Student: The target is acyl carrier protein from Bombilactobacillus bombi: MTKDEIFEKVKTIIVQQTGISKEKIFLNSNIKNDLNVDSLDIFEVINELEDQFKIRIEDETGIETVGDLVNFVHHQLSIN

The starting binder is a nanobody, numbered sequentially along its chain: QVKLEESGGGSVQTGGSLRLTCAASGRTDSVRSYGWFRQAPGKEREFVSGIIASTGWTGYADSVKGRFTISRDNAKNTVDLQMNSLKPEDTAIYYCAAHLPGNRLRGQERFAYWGQGTQVTVSS

Modelled complex:
Amino acid sequence: MTKDEIFEKVKTIIVQQTGISKEKIFLNSNIKNDLNVDSLDIFEVINELEDQFKIRIEDETGIETVGDLVNFVHHQLSIN
Amino acid sequence: QVKLEESGGGSVQTGGSLRLTCAASGRTDSVRSYGWFRQAPGKEREFVSGIIASTGWTGYADSVKGRFTISRDNAKNTVDLQMNSLKPEDTAIYYCAAHLPGNRLRGQERFAYWGQGTQVTVSS
Repeated sequence: MTKDEIFEKVKTIIVQQTGISKEKIFLNSNIKNDLNVDSLDIFEVINELEDQFKIRIEDETGIETVGDLVNFVHHQLSIN
Repeated sequence: QVKLEESGGGSVQTGGSLRLTCAASGRTDSVRSYGWFRQAPGKEREFVSGIIASTGWTGYADSVKGRFTISRDNAKNTVDLQMNSLKPEDTAIYYCAAHLPGNRLRGQERFAYWGQGTQVTVSS
């Protein structure tokens, strides 16, 4: 998958879990601070990302923005 | 279906510790994640901690991070919540919950199966 395709899927997951408008989600959005998500939202987003991409996210090291998450998912898919 | 039974609740003083256990039975191999939630008098039920069954990834509410530890024992089909440095604000009914795939994802509504709850009371 391309990074653009991953970004669109990540946006859809975030909208589904949080109810945030899709138009407010950018690659530079800070997941905790800019998107006003709580800890349950984050847990559910992680759970859904693992399910939809068939990847493992064992910790959130270095993942602060949506772009960081997209890059992480892209990397996990490429080393498969 | 999944059946969940909590145990380990009780009364402790501020600074004390308790360990809650959630015993899971039934179709537990289908569980995607387990969560601990709590509901204090007059408040809405809130997320405390969760563990993803496939990876063991753990999440915590900010209010309990560093004090509570969630763990899972696959052989016993239990999910434990170790609660240290307890405060009066931790007083609540604590619920174990299980998320199974195949539903629309909506916060705590993703958790289709719930235990009956166990009371935790922290006195000052």

How does it sit?

Tutor: All structures and binding changes here are computed predictions, unconfirmed by measurement. The nanobody lies along the target's helix from S39 to D51. Its framework residues F37 and F47 cover target L40, while F47, S33, I52 and W57 surround target F43. Binder R32 and R110 form salt bridges with the helix's acidic side chains.

Student: What does the mutation G107K do? This CDR3 glycine only grazes target L40 and E44.

Tutor: Predicted affinity holds level. The lysine forms salt bridges with target D38 and D41, and binder H99 switches its hydrogen bond from target N47 to E44. Exposed charge pairs may barely repay the cost of shedding water. The starting design remains the current lead.

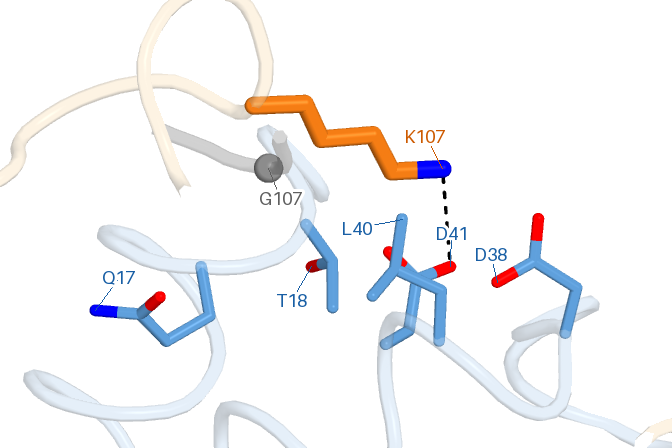
G107K near target D38, L40 and D41, with the old side chain gray, the new one orange and target residues blue. Throughout, dashed lines are the polar contacts of just the one model drawn; the text counts only contacts that most of the models share.

Student: What about G59A in CDR2, where the glycine brushes target F43?

Tutor: There is no real change in silico, so the mutation is not kept. The methyl group packs on F43, but binder F37 loses target L40 and binder T55 loses target E50, which may cancel the gain.

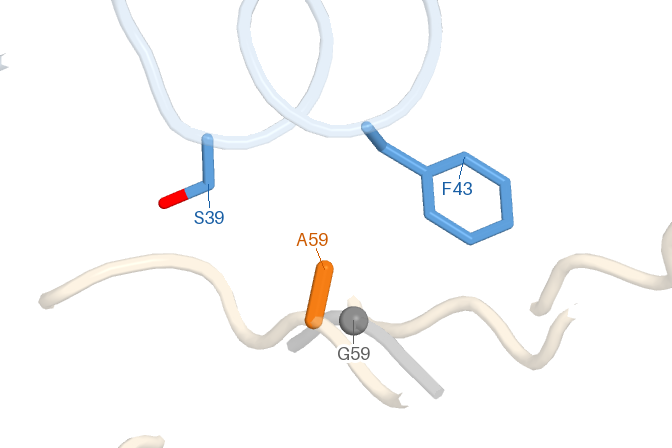
G59A beside target S39 and F43.

Student: I52L changes a CDR2 residue that packs against target F43, I46, N47 and E50.

Tutor: The variant performs about like the current lead in silico and is set aside. Leucine retains only F43 and N47, while binder R32 gains a salt bridge to target E48 and binder S54 a hydrogen bond to target E50. These may offset the lost packing.

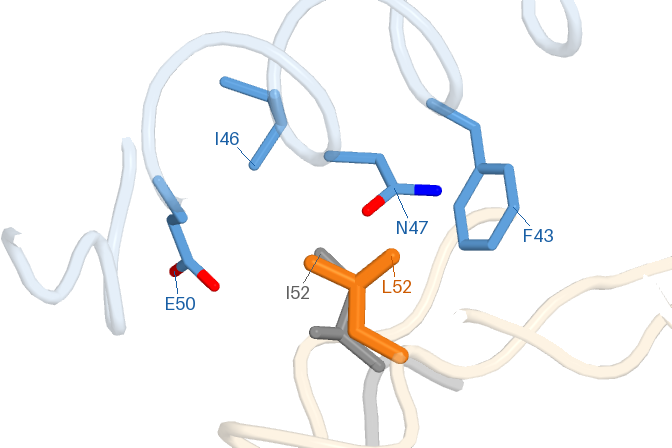
I52L with target F43, I46, N47 and E50.

Student: And S33V+T55N? In CDR1, S33 rests on target F43 and hydrogen-bonds to N47. In CDR2, T55 hydrogen-bonds to target E50 and packs on it and R56.

Tutor: Predicted affinity falls, and the variant has no reliable pose. Valine cannot supply the serine's side-chain hydrogen bond, which might matter, but the effects of the mutations cannot be separated.

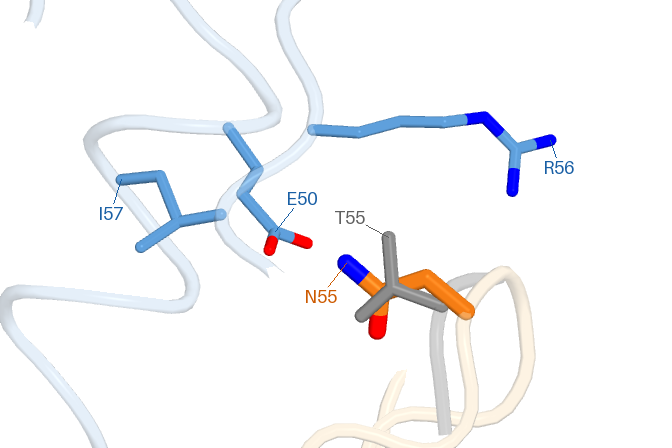
T55N, laid onto the earlier design's pose, near target E50, R56 and I57.

Student: What if S33W alone replaces that serine against target F43 and N47?

Tutor: It underperforms badly in silico, again without a trustworthy pose. Tryptophan is probably too large for a spot so close to the helix.

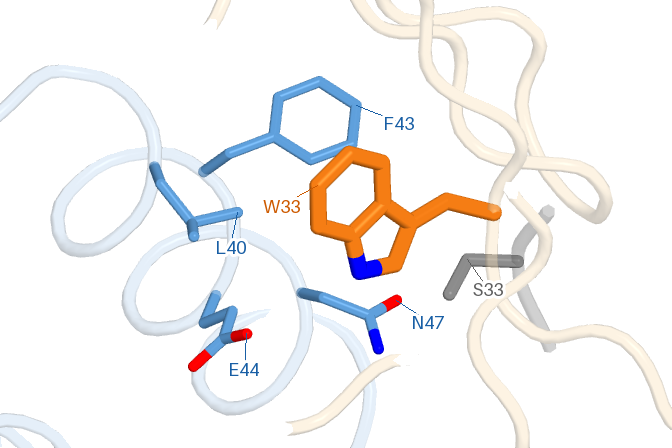
S33W among target L40, F43, E44 and N47.

Student: How does I52T fare, given the isoleucine's packing on target F43, I46, N47 and E50?

Tutor: Predicted affinity is essentially unchanged, and the current lead stays. Threonine keeps F43 and N47. Binder R32 picks up target E48, while binder R110 trades its salt bridges for a hydrogen bond to the backbone of target Q17. A large hydrophobic side chain seems unnecessary at 52.

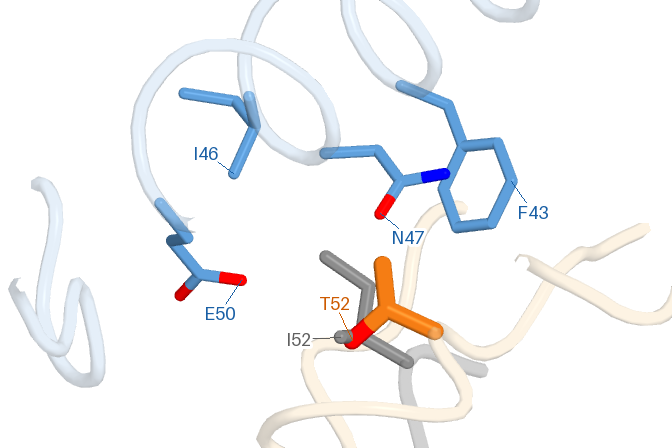
I52T with target F43, I46, N47 and E50.

Student: L105I alters a CDR3 residue that just skims target Q17.

Tutor: It ties in silico and is not carried forward. Isoleucine makes no lasting contact, though the backbone of binder G107 gains a hydrogen bond to target E44. This side chain probably contributes little.

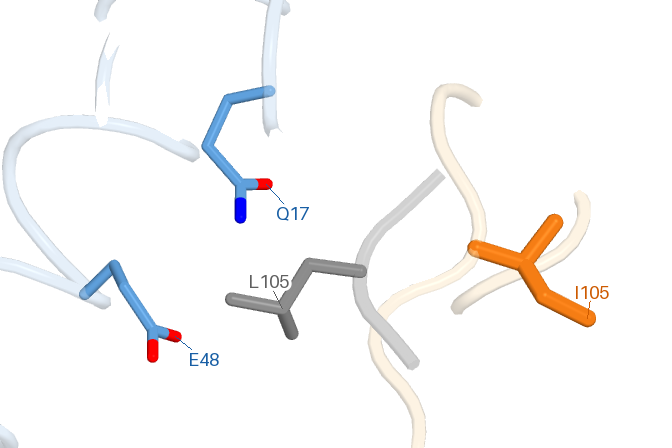
L105I near target Q17 and E48.

Student: What happens with G50F+R110E? G50 in CDR2 lightly touches target F43. R110 in CDR3 hydrogen-bonds to target Q17 and the E44 backbone, and forms salt bridges with E44 and E48.

Tutor: Predicted affinity falls steeply, and the placement is uncertain. Glutamate would face like charges, and phenylalanine could crowd target F43. Either or both may be responsible.

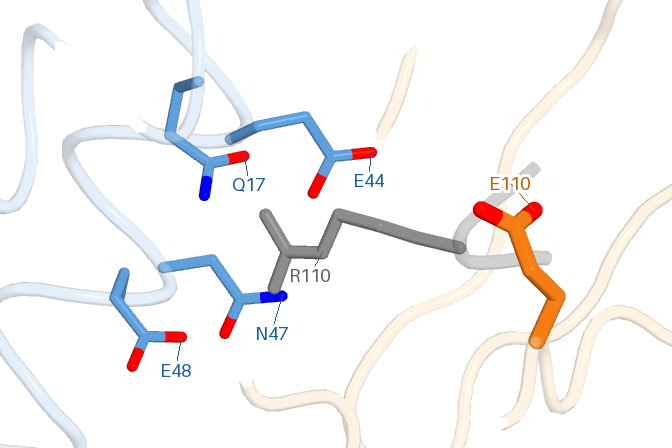
R110E, laid onto the earlier design's pose, near target Q17, E44, N47 and E48.

Student: And W57R? That CDR2 tryptophan lies across target F43, I46, E58, D59 and E60.

Tutor: This variant outperforms by a wide margin in silico and becomes the current lead. Arginine still packs on I46 and adds a salt bridge to target E50, which binder T55 stops hydrogen-bonding to. In CDR3, R106 and R110 gain hydrogen bonds to the backbone of target V15 and Q17, respectively. Arginine likely suits this acidic edge because it combines a stem that can pack with a positive tip.

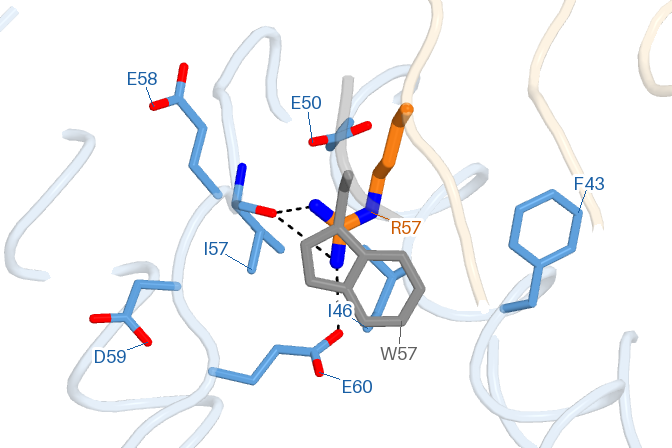
W57R amid target F43, I46, E50 and the I57 to E60 loop.

Student: On that background, what does G107V do? The glycine now sits loosely by target L40 and D41.

Tutor: Predicted affinity drops sharply. Valine packs on L40, but neighbouring binder R106 loses its hydrogen bonds to the backbone of target V15 and Q16. Since lysine is tolerated in the starting design, the trouble may be valine's branching close to the backbone, or a loop that now sits differently.

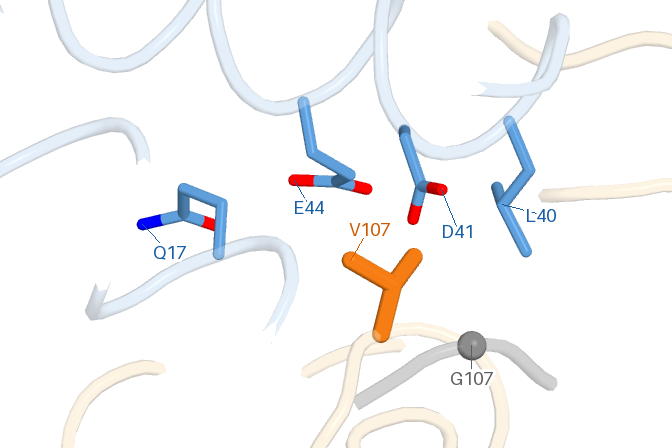
G107V near target Q17, L40, D41 and E44.

Student: What about G59S, at the glycine that brushes target F43?

Tutor: It heavily underperforms the current lead in silico, with no dependable pose. Alanine's neutral result comes from the starting design, so either a hydroxyl is unwelcome by F43 or there is less room once R57 is present.

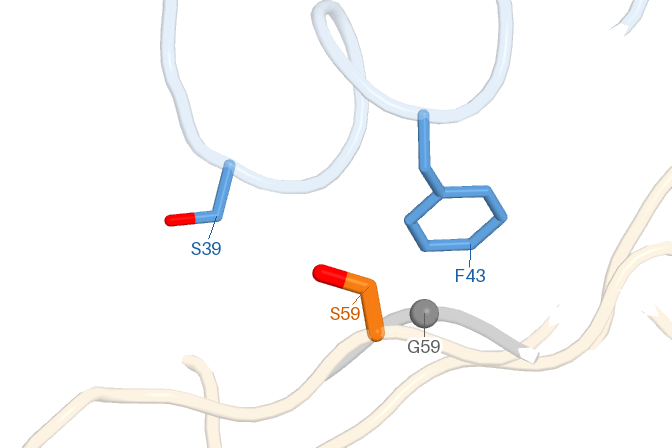
G59S beside target S39 and F43.

Student: And G59P, at that same light contact with target F43?

Tutor: Predicted affinity falls a long way, and the pose is again unresolved. Proline restricts the backbone and removes an amide hydrogen, which could distort this strand.

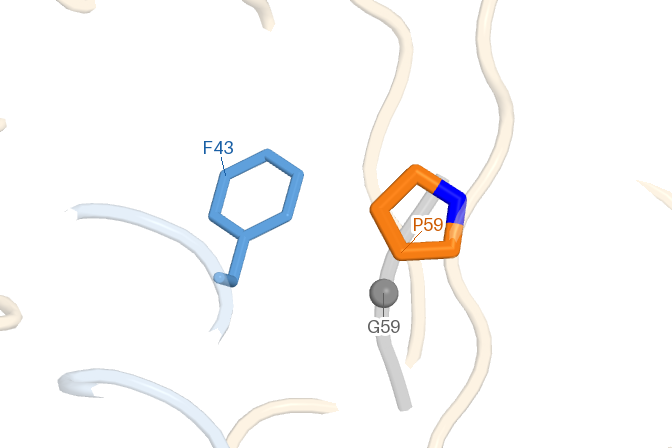
G59P beside target F43.

Student: R32L replaces the CDR1 arginine, which now pairs with target E48 and D51.

Tutor: The variant underperforms in silico. Leucine finds no stable contact, and binder R106 loses its hydrogen bond to target V15. The lost charge pairing is the likely cause, as these carboxylates offer leucine little.

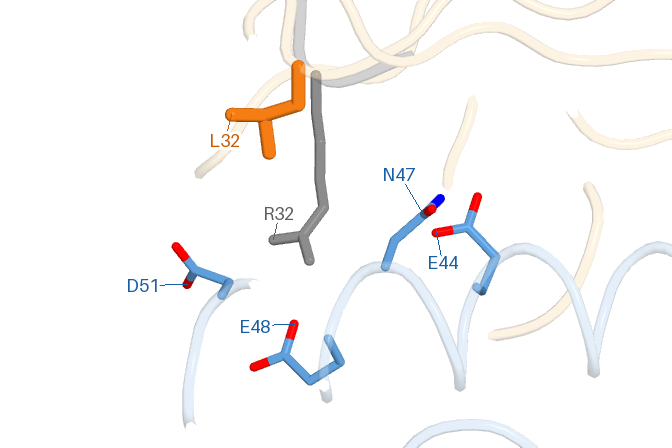
R32L near target E44, N47, E48 and D51.

Student: How about I52N? In the current lead, the isoleucine packs only on target F43 and N47.

Tutor: Predicted affinity rises, making this the current lead. Asparagine hydrogen-bonds to target N47, as binder R57 now does too, and the backbone of binder Y60 bonds to target S39. Binder F47 loses contact with target F43. Leucine and threonine only pack here and bring no gain in the starting design, so the amide's hydrogen bond plausibly helps, perhaps together with R57.

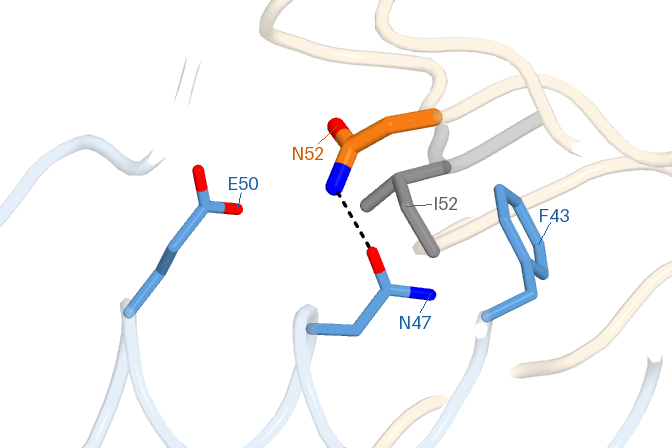
I52N with target F43, N47 and E50.

Student: What of S33G+T55E? Binder S33 now packs on target F43 and hydrogen-bonds to E44, while T55 leans on target R56.

Tutor: There is a large fall in predicted affinity. Glycine loses the serine's contacts, glutamate hardly reaches R56, and binder R104 loses its backbone hydrogen bond to target Q16. The missing hydroxyl or the extra negative charge near an acidic surface could explain it, but this variant cannot say which.

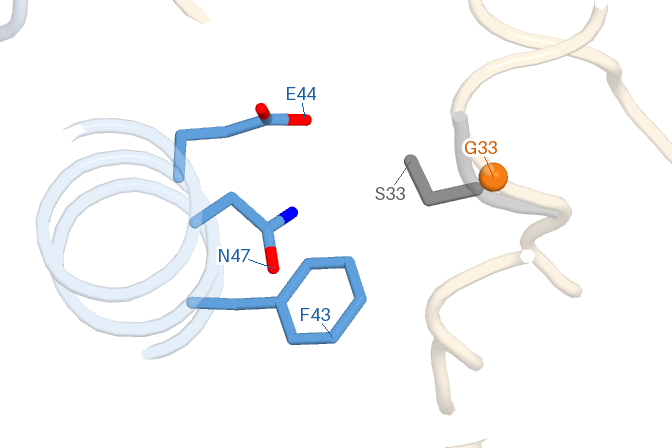
S33G near target F43, E44 and N47.

Student: And P101E+R104K in CDR3? P101 has no persistent target contact, and R104 hydrogen-bonds to target Q16 through its backbone.

Tutor: The pair outperforms in silico and is kept. E101 stays off the target, and K104 preserves the backbone bond. Binder F47 regains target F43, while binder R32 stops packing on target N47. These contacts do not clearly explain the gain, and neither mutation can be credited alone.

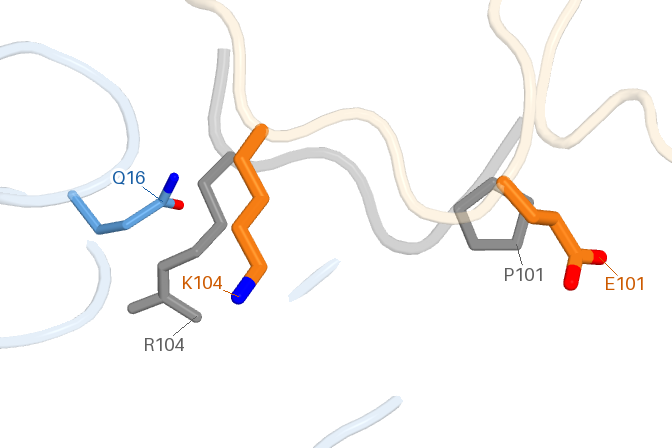
P101E+R104K shown with target Q16.

Student: Which design is best overall?

Tutor: The one carrying I52N+W57R+P101E+R104K, which has a confidently modelled interface and far outperforms the starting design in silico: QVKLEESGGGSVQTGGSLRLTCAASGRTDSVRSYGWFRQAPGKEREFVSGINASTGRTGYADSVKGRFTISRDNAKNTVDLQMNSLKPEDTAIYYCAAHLEGNKLRGQERFAYWGQGTQVTVSS

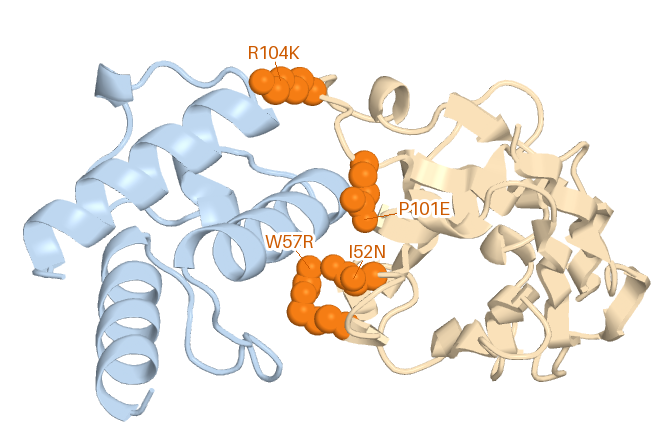
The whole final complex, with the target pale blue, the binder pale orange and side chains that differ from the start as orange spheres.

Student: So what does this target want from a binder?

Tutor: The predictions favor covering a small hydrophobic patch and surrounding it with positive charges and hydrogen bonds. Binder aromatics F37, F47 and F111 cover target L40, with F47 also on F43. Arginine at binder 57 has the strongest support: in the final model it packs on target F43 and I46 and pairs with E50 and E60. Binder R32 meets target E48 and D51, and R110 meets D41 and Q17.

Small polar side chains suit the middle of the helix, with binder N52 bonding to target N47 and binder S33 to E44. Binder R106 holds the backbone of target V15 and Q16.

The predictions argue against bulk at binder 33, leucine at 32, serine or proline at 59, and valine at 107. Acidic residues at 55 and 110 are suspect, though they appear only alongside other mutations. Positive charge is not automatically rewarded either, since lysine at 107 makes salt bridges without any predicted gain.